Client: My nanobody covers a patch of strand edge, helices and loops on an ASCH domain-containing protein from Staphylococcus.

The target: MAIEDYWKTFVSHYPKYQNKPYTAWQFGVDPNKLADLVKRGIKTATTSGLAFYIADQEPLPKVGDLSMVLDAQNNPICIIKNTKVYQTPFSEVSEMHAYKEGEGDRTLNYWRTVHTDFFMKEFNSINQSFSEEEIMVCEEFECIHTF

The starting nanobody: QVQLVESGGGPVEAGGSLRLSCAASGRTDEILYMAWFRQAPGKEREFLSVLKWDDGSTSIADSVKGRFTMSRDPAKITVYLQMNGLKPEDTAVYYCAARLAVYRRGRLIVSVFADWGQGTQVTVSS

This is the structural model for those sequences.
């Protein structure tokens, strides 16, 4: 089944979304595990760097945005809806946000360790140095449908 | 970006067969799906088939199921549409399209069908 068929099934159950845009994507690291955490309600947030929105000249995410989360084989796993979007320096990301990210032991220390490594590589790819002062784009979401 | 070139169209008599080809070039390592669409005069573009690139699995629209099949040659980065039992209502311009995976903001994002060929005309005479 194509991604479009999964969307069609979803909007048949939730007609209010039939004309709403969506994106489909995998998490960039461990997409099977992270998609499973989202499906199970453990992962309800994600973090991106503001610098990448600027570098790619892309609009910022908004409350209400819809995403189809895919596994590593690009099979649809669930539909999520953004419920909160905010910006904060990396150094000021909270324990609650780290908990909502759902990774590892769900602690801030684990989150900072993993995301420092992640963002050092990501900023290098755009010829910039990562620092803890870099602005994060934090999205909170809820899983509104599972496949 | 991926460039797509369709070929194999032309005139054919009703009941006949054609095999369309679509060769991909450019950033082909990012291809996730390739698909066939058609557009008859005065009608909206109609989905026909899609192929998932990593395993070659296909899905065919009900309107052409049993008559059309999709396949690929991974070495040539080419997809095919085999059309059998052609009817005058199959007369259309046939388009190849691709969906890509694009890494952005720590995600592997699946694009819309945004890379399209120029199309190839199929004309089925009665």
């Amino acid at each position: 089944m194509a991604i479009e068929d999964y969307w069609k099934t979803f909007v048949s159950h939730y007609p209010k979304y039939q004309n709403k845009p969506y994106t489909a994507w995998q998490f960039g690291v461990d997409p099977n595990k992270l998609a499973d955490l989202v499906k199970r309600g453990i992962k309800t947030a994600t973090t991106s760097g503001l610098a990448f929105y600027i570098a790619d000249q892309e609009p910022l995410p908004k409350v209400g945005d819809l995403s189809m989360v895919l596994d590593a084989q690009n099979n649809p796993i669930c539909i999520i809806k953004n419920t909160k979007v905010y910006q904060t320096p990396f150094s000021e990301v909270s324990e609650m946000h780290a908990y909502k990210e759902g990774e590892g032991d769900r602690t801030l220390n684990y989150w900072r360790t993993v995301h420092t490594d992640f963002f050092m590589k990501e900023f290098n790819s755009i010829n910039q140095s990562f620092s803890e002062e870099e602005i994060m784009v934090c999205e909170e979401f809820e899983c509104i449908h599972t496949f | 970006q991926v460039q797509l070139v369709e070929s194999g169209g032309g005139p054919v008599e009703a009941g006949g067969s054609l095999r369309l080809s679509c060769a991909a070039s450019g950033r082909t390592d990012e291809i996730l799906y390739m698909a066939w669409f058609r557009q008859a005069p005065g009608k909206e573009r109609e989905f026909l088939s899609v192929l998932k690139w990593d395993d070659g699995s296909t899905s065919i629209a009900d309107s052409v199921k049993g008559r059309f099949t999709m396949s690929r040659d991974p070495a040539k980065i080419t997809v095919y549409l085999q059309m059998n039992g052609l009817k005058p209502e199959d007369t259309a311009v046939y388009y190849c399209a691709a969906r890509l995976a694009v890494y952005r903001r720590g995600r592997l994002i699946v694009s819309v069908f945004a890379d399209w060929g120029q199309g190839t005309q199929v004309t089925v005479s009665s």

Consultant: All structures and binding changes here are computed, with no measurement to confirm them. Numbering is sequential along each chain, without an antibody scheme. Mutations are always in the binder, and the parent sequence is the best design so far.

Client: The first step is Arg105→His + Arg107→Lys, in CDR3. Arg105 hydrogen-bonds to target Tyr53 and pairs with Glu58; Arg107 lies against target Trp25 and pairs with Glu139.

Consultant: Predicted binding is improved, so this becomes the parent sequence. His105 keeps Tyr53 but drops the Glu58 salt bridge, while Lys107 keeps both partners. These contacts don't explain the gain.

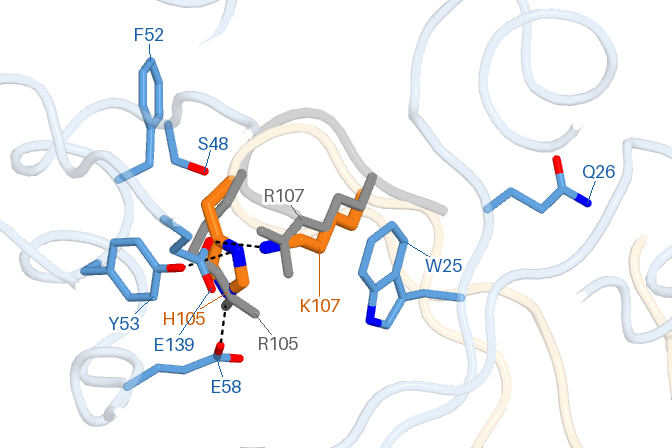
Arg105→His + Arg107→Lys near target Trp25, Tyr53, Glu58 and Glu139, with old side chains gray, new ones orange and target residues blue. Only one of the repeated predictions is pictured each time, with dashes for its possible hydrogen bonds; only those that persist from model to model count as bonds in the text.

Client: What about Tyr33→Ile + His105→Leu? Tyr33, in CDR1, touches target Ala2 and Ile3, and His105 holds target Tyr53.

Consultant: Predicted binding is greatly reduced, with no reliable placement of the binder. Leucine cannot make histidine's side-chain hydrogen bond, which may contribute.

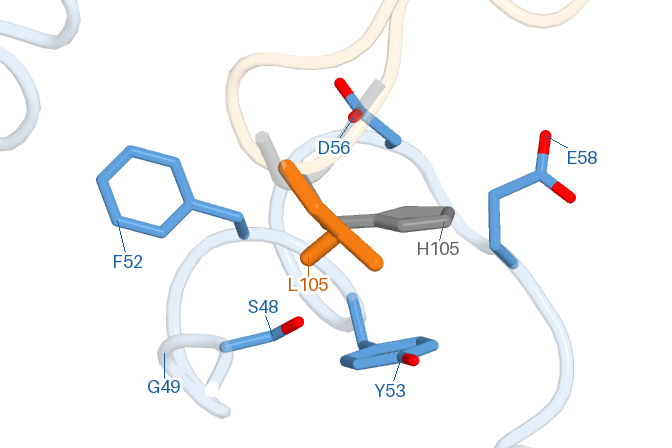
His105→Leu near target Phe52, Tyr53 and Asp56.

Client: And Arg99→Met + Leu108→Pro? In CDR3, Arg99 forms a salt bridge with target Glu4, and Leu108 bonds backbone to backbone with target Gln26.

Consultant: Predicted binding is sharply reduced, and the complex is uncertain. Methionine has no charge and proline no backbone NH, so both interactions could suffer.

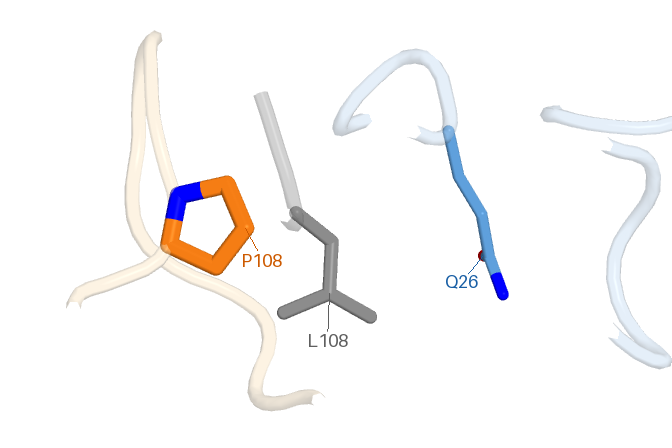
Leu108→Pro, overlaid on the parent's pose beside target Gln26.

Client: Next is Ser57→Ala + Arg104→Gly + Leu108→Phe. Ser57, in CDR2, hydrogen-bonds to target Met1's backbone, Arg104 meets target Asp56 and Glu58, and Leu108 rests on Gln26.

Consultant: No dependable pose emerges, and predicted binding is much reduced. Removing a hydroxyl and a positive charge while adding bulk leaves several possible causes.

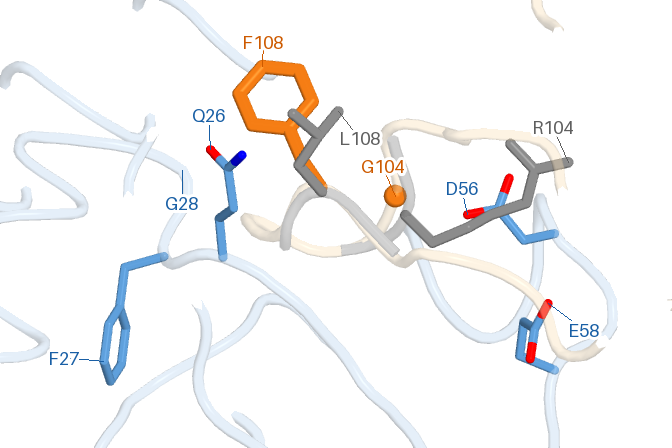
Leu108→Phe + Arg104→Gly near target Gln26, Asp56 and Glu58.

Client: Tyr103→Ala + Gly106→Ser + Phe113→Tyr? Within CDR3, Tyr103 hydrogen-bonds to target Glu122, Gly106 bonds to target Gly28 through the backbone, and Phe113 has no stable partner.

Consultant: Predicted binding is strongly reduced, without a trustworthy structure. Position 106 may need glycine's small size or backbone freedom, though it isn't changed alone.

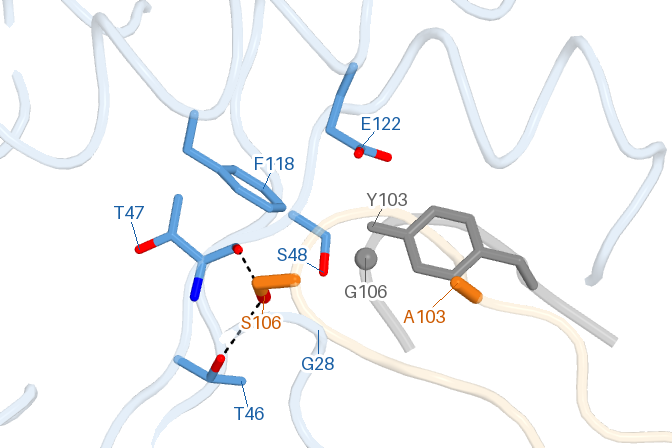
Gly106→Ser + Tyr103→Ala near target Gly28, Phe118 and Glu122.

Client: Take Tyr103→Arg + Lys107→Gly. Tyr103 meets target Glu122, and Lys107 meets target Trp25 and Glu139.

Consultant: The binder finds no clear position, and predicted binding is greatly reduced. Glycine plausibly forfeits both the contact along tryptophan's ring and the salt bridge.

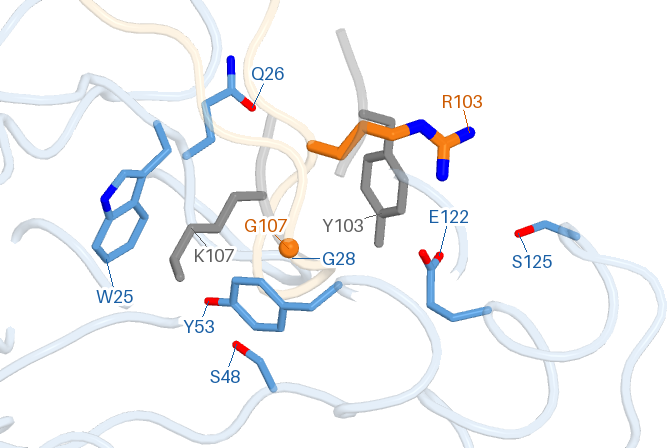
Tyr103→Arg + Lys107→Gly near target Trp25 and Glu122.

Client: How about Leu32→Tyr + Phe113→Tyr? Leu32, in CDR1, grazes target Asn74, and Phe113 has no lasting contact.

Consultant: Predicted binding is heavily reduced and the pose unresolved. Such sparse original contacts offer no explanation.

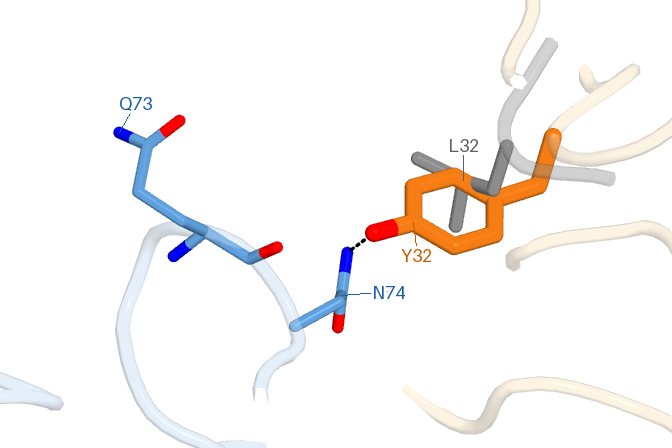
Leu32→Tyr near target Gln73 and Asn74.

Client: Then Leu32→Phe + Asp54→Asn + Gly106→Arg? Leu32 brushes target Asn74, Asp54 in CDR2 has no regular partner, and Gly106 bonds to target Gly28.

Consultant: Predicted binding is much reduced, with no credible complex. Arginine might crowd the spot where the two backbones meet.

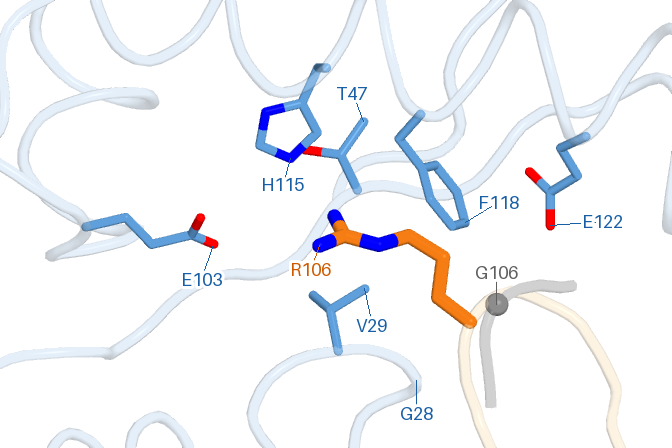
Gly106→Arg near target Gly28, Phe118 and Glu122.

Client: Consider Leu32→Val + Tyr33→Trp + Val110→Thr. The first two touch target Asn74, Ala2 and Ile3; Val110 sits against target Ile3 and Leu70 and bonds to Ala24's backbone.

Consultant: The reduction in predicted binding is large, and the placement doubtful. Threonine matches valine's shape, but its hydroxyl may suit these greasy neighbors poorly; tryptophan's bulk could also matter.

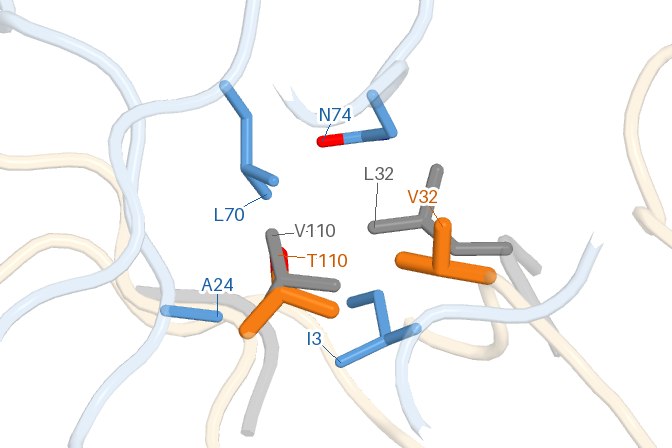
Val110→Thr + Leu32→Val near target Ile3, Ala24, Leu70 and Asn74.

Client: Leu32→Asp + Tyr33→Phe + Leu108→Asn? The old residues meet target Asn74, Ala2 and Ile3, and Gln26, respectively.

Consultant: Predicted binding is steeply reduced, with no settled pose. Making both leucines polar may cost nonpolar contact or disturb the loops.

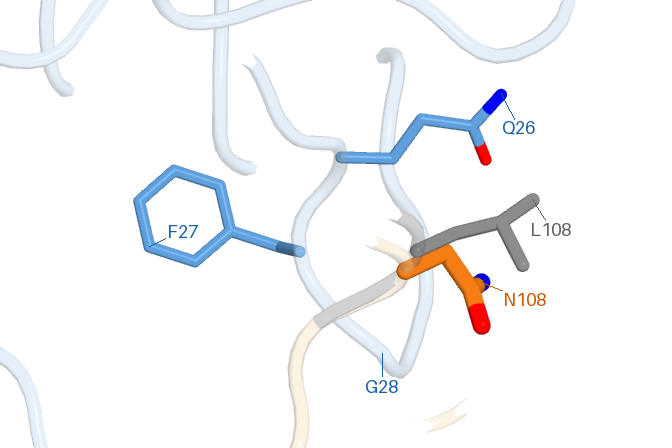
Leu108→Asn near target Gln26, Phe27 and Gly28.

Client: What of Tyr33→Thr + Leu108→Met, where tyrosine covers target Ala2 and Ile3 and leucine lies on Gln26?

Consultant: Predicted binding is reduced, so the parent sequence stays. Met108 preserves the Gln26 interactions, but Thr33 loses its partners, and binder Ser111 leaves target Thr23 and Ala24. Whether those losses cause the drop is unclear.

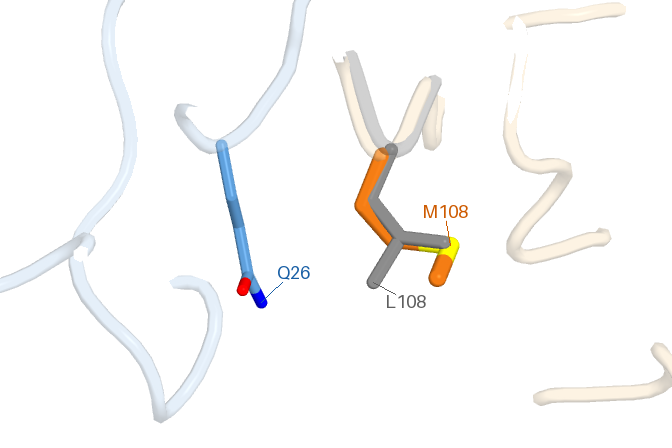
Leu108→Met beside target Gln26.

Client: And Tyr33→Met + Val102→Thr? Tyr33 has those same partners, while Val102, in CDR3, has no consistent one.

Consultant: Predicted binding is improved, and both mutations enter the parent sequence. Neither new residue holds the target, and binder Ser111 again lets go. The previous step has the same losses, so contacts explain neither result.

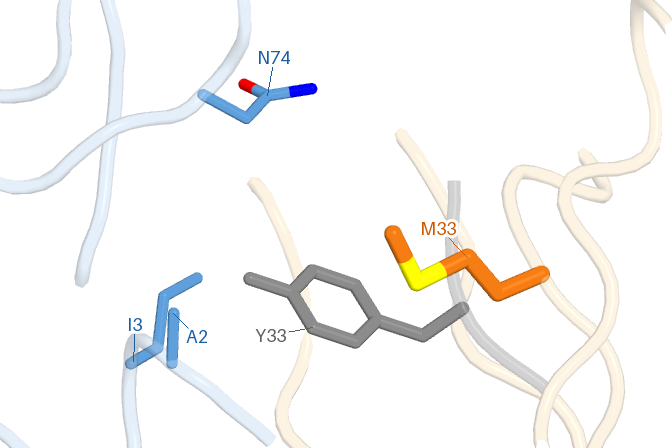
Tyr33→Met near target Ala2, Ile3 and Asn74.

Client: Now Leu32→Val + Tyr103→Phe. Leu32 skims target Asn74, and Tyr103 hydrogen-bonds to target Glu122.

Consultant: Here predicted binding is reduced. Val32 still skims Asn74, and Phe103 touches target Phe118 and Glu122 without the hydrogen bond. Binder Lys52 and Gly106 gain bonds to target Asn75 and Glu122, but binder Val110 slips off Ile3, perhaps the more costly change.

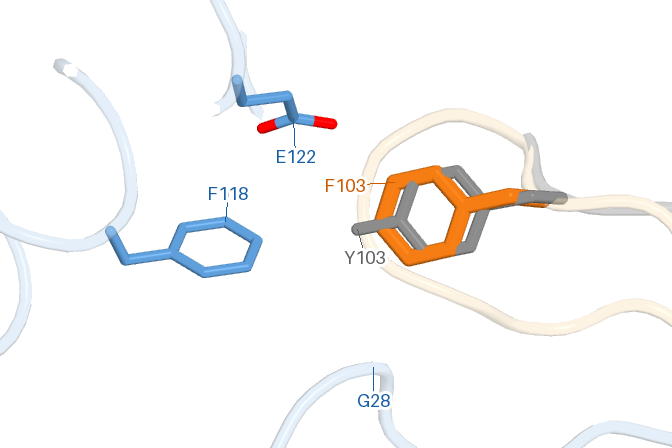
Tyr103→Phe near target Phe118 and Glu122.

Client: Tyr103→His + Ile109→Trp + Phe113→Ser? Tyr103 bonds to target Glu122, Ile109 lies on target Trp25, and Phe113 now touches target Met1.

Consultant: With these, predicted binding is improved, giving a new parent sequence. Trp109 spans target Thr23 and Trp25, His103 disengages, and Ser113 just reaches target Glu4. Binder Arg99 gains target Met1, while binder His105 trades hydrogen bonds with target Ser48 and Tyr53 for one with Asp56 and contact with Phe52. A broader ring at 109 and more room around Met1 may both help.

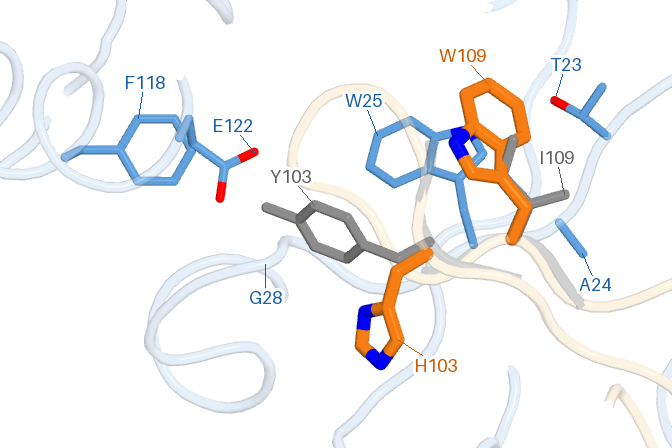
Ile109→Trp + Tyr103→His near target Thr23, Trp25 and Glu122.

Client: What about Met34→Tyr + His103→Tyr + Ser113→Phe? Met34, in CDR1, and His103 lack firm contacts; Ser113 grazes target Glu4.

Consultant: Predicted binding is greatly reduced. Tyr34 finds no partner, Tyr103 regains target Glu122, and Phe113 touches and backbone-bonds to Glu4. However, binder Phe37 and Arg99 lose target Met1, and binder His105 loses its Asp56 bond, which may outweigh those gains.

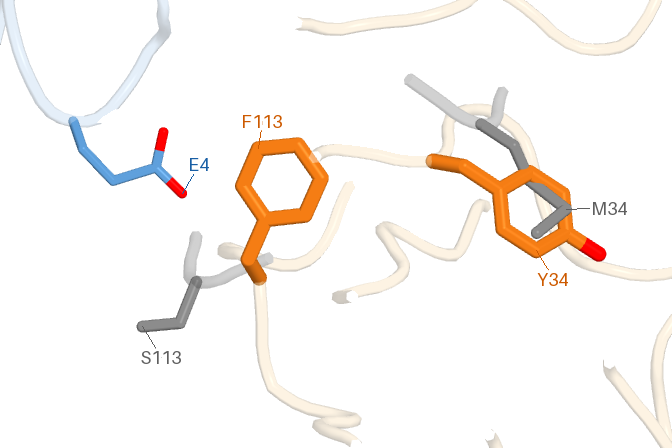
Ser113→Phe + Met34→Tyr, with target Glu4.

Client: Asp54→Glu + His103→Tyr + Arg104→Lys? Only Arg104 has a steady partner, target Glu58.

Consultant: Predicted binding is essentially unchanged, and the parent sequence stands. Glu54 stays unengaged, Lys104 keeps the salt bridge, and Tyr103 bonds to target Glu122. Either positive side chain seems acceptable, and the Glu122 bond brings no evident benefit.

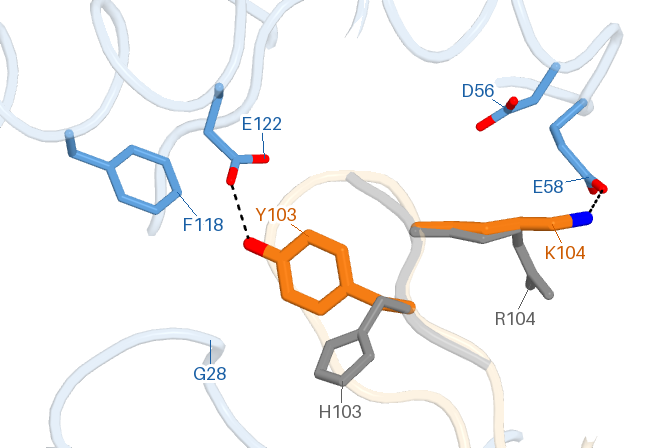
Arg104→Lys + His103→Tyr near target Glu58 and Glu122.

Client: And Arg104→Lys + Ser113→Phe, at the residues pairing with target Glu58 and brushing target Glu4?

Consultant: Predicted binding is sharply reduced. Lys104 keeps Glu58 and adds target Asp56, while Phe113 backbone-bonds to Glu4. Binder Val112 loses target Ile3 and gains Glu4, and binder Phe37 and Arg99 again lose Met1. Since the previous step tolerates Lys104, phenylalanine is the likely cause, perhaps by displacing the target's N-terminus.

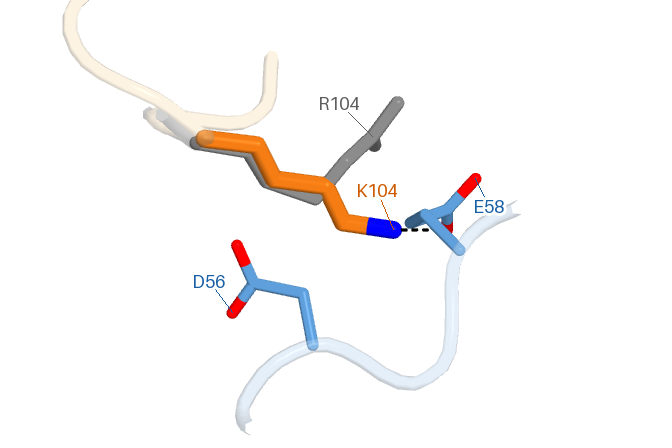
Arg104→Lys near target Asp56 and Glu58.

Client: Arg99→Pro + Gly106→Arg + Leu108→Asp? Arg99 holds target Met1, Ile3 and Glu4; the others bond to the backbone of target Gly28 and Gln26.

Consultant: Predicted binding is drastically reduced, with no believable pose. The salt bridge becomes impossible, and the backbone pairing is probably disturbed too.

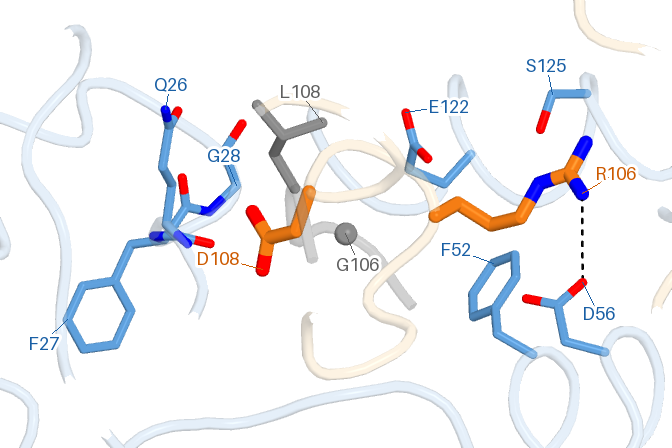
Gly106→Arg + Leu108→Asp near target Gln26, Phe27 and Gly28.

Client: Which design comes out best, and what does this target want?

Consultant: The best carries Tyr33→Met + Val102→Thr + Tyr103→His + Arg105→His + Arg107→Lys + Ile109→Trp + Phe113→Ser. Its predicted binding is greatly improved over the start, with a confidently modelled interface.

Its sequence: QVQLVESGGGPVEAGGSLRLSCAASGRTDEILMMAWFRQAPGKEREFLSVLKWDDGSTSIADSVKGRFTMSRDPAKITVYLQMNGLKPEDTAVYYCAARLATHRHGKLWVSVSADWGQGTQVTVSS

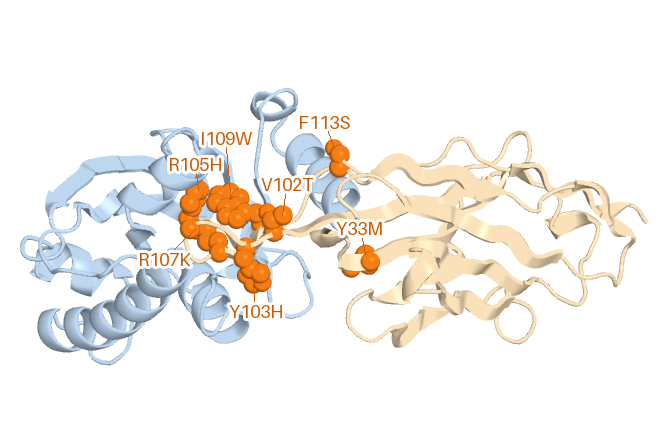
The final complex, target pale blue and binder pale orange, with side chains that differ from the start as orange spheres.

The predictions favor a CDR3 that pairs like a strand, with binder Gly106, Leu108 and Val110 bonding to the backbone of target Gly28, Gln26 and Ala24. Positive side chains at binder 99, 104 and 107 answer target Glu4, Glu58 and Glu139. Binder His105 fits among target Phe52, Tyr53 and Asp56, and Trp109 covers Thr23 and Trp25. Nonpolar binder Val110 and Val112 meet target Ile3, while framework Phe37 and Trp116 surround target Met1, apparently helped by a small residue at 113.

They disfavor restoring phenylalanine at 113, giving up those positive charges, replacing Gly106, and putting proline or polar residues at 108 or threonine at 110. Every step changes several residues together, so each preference remains an inference.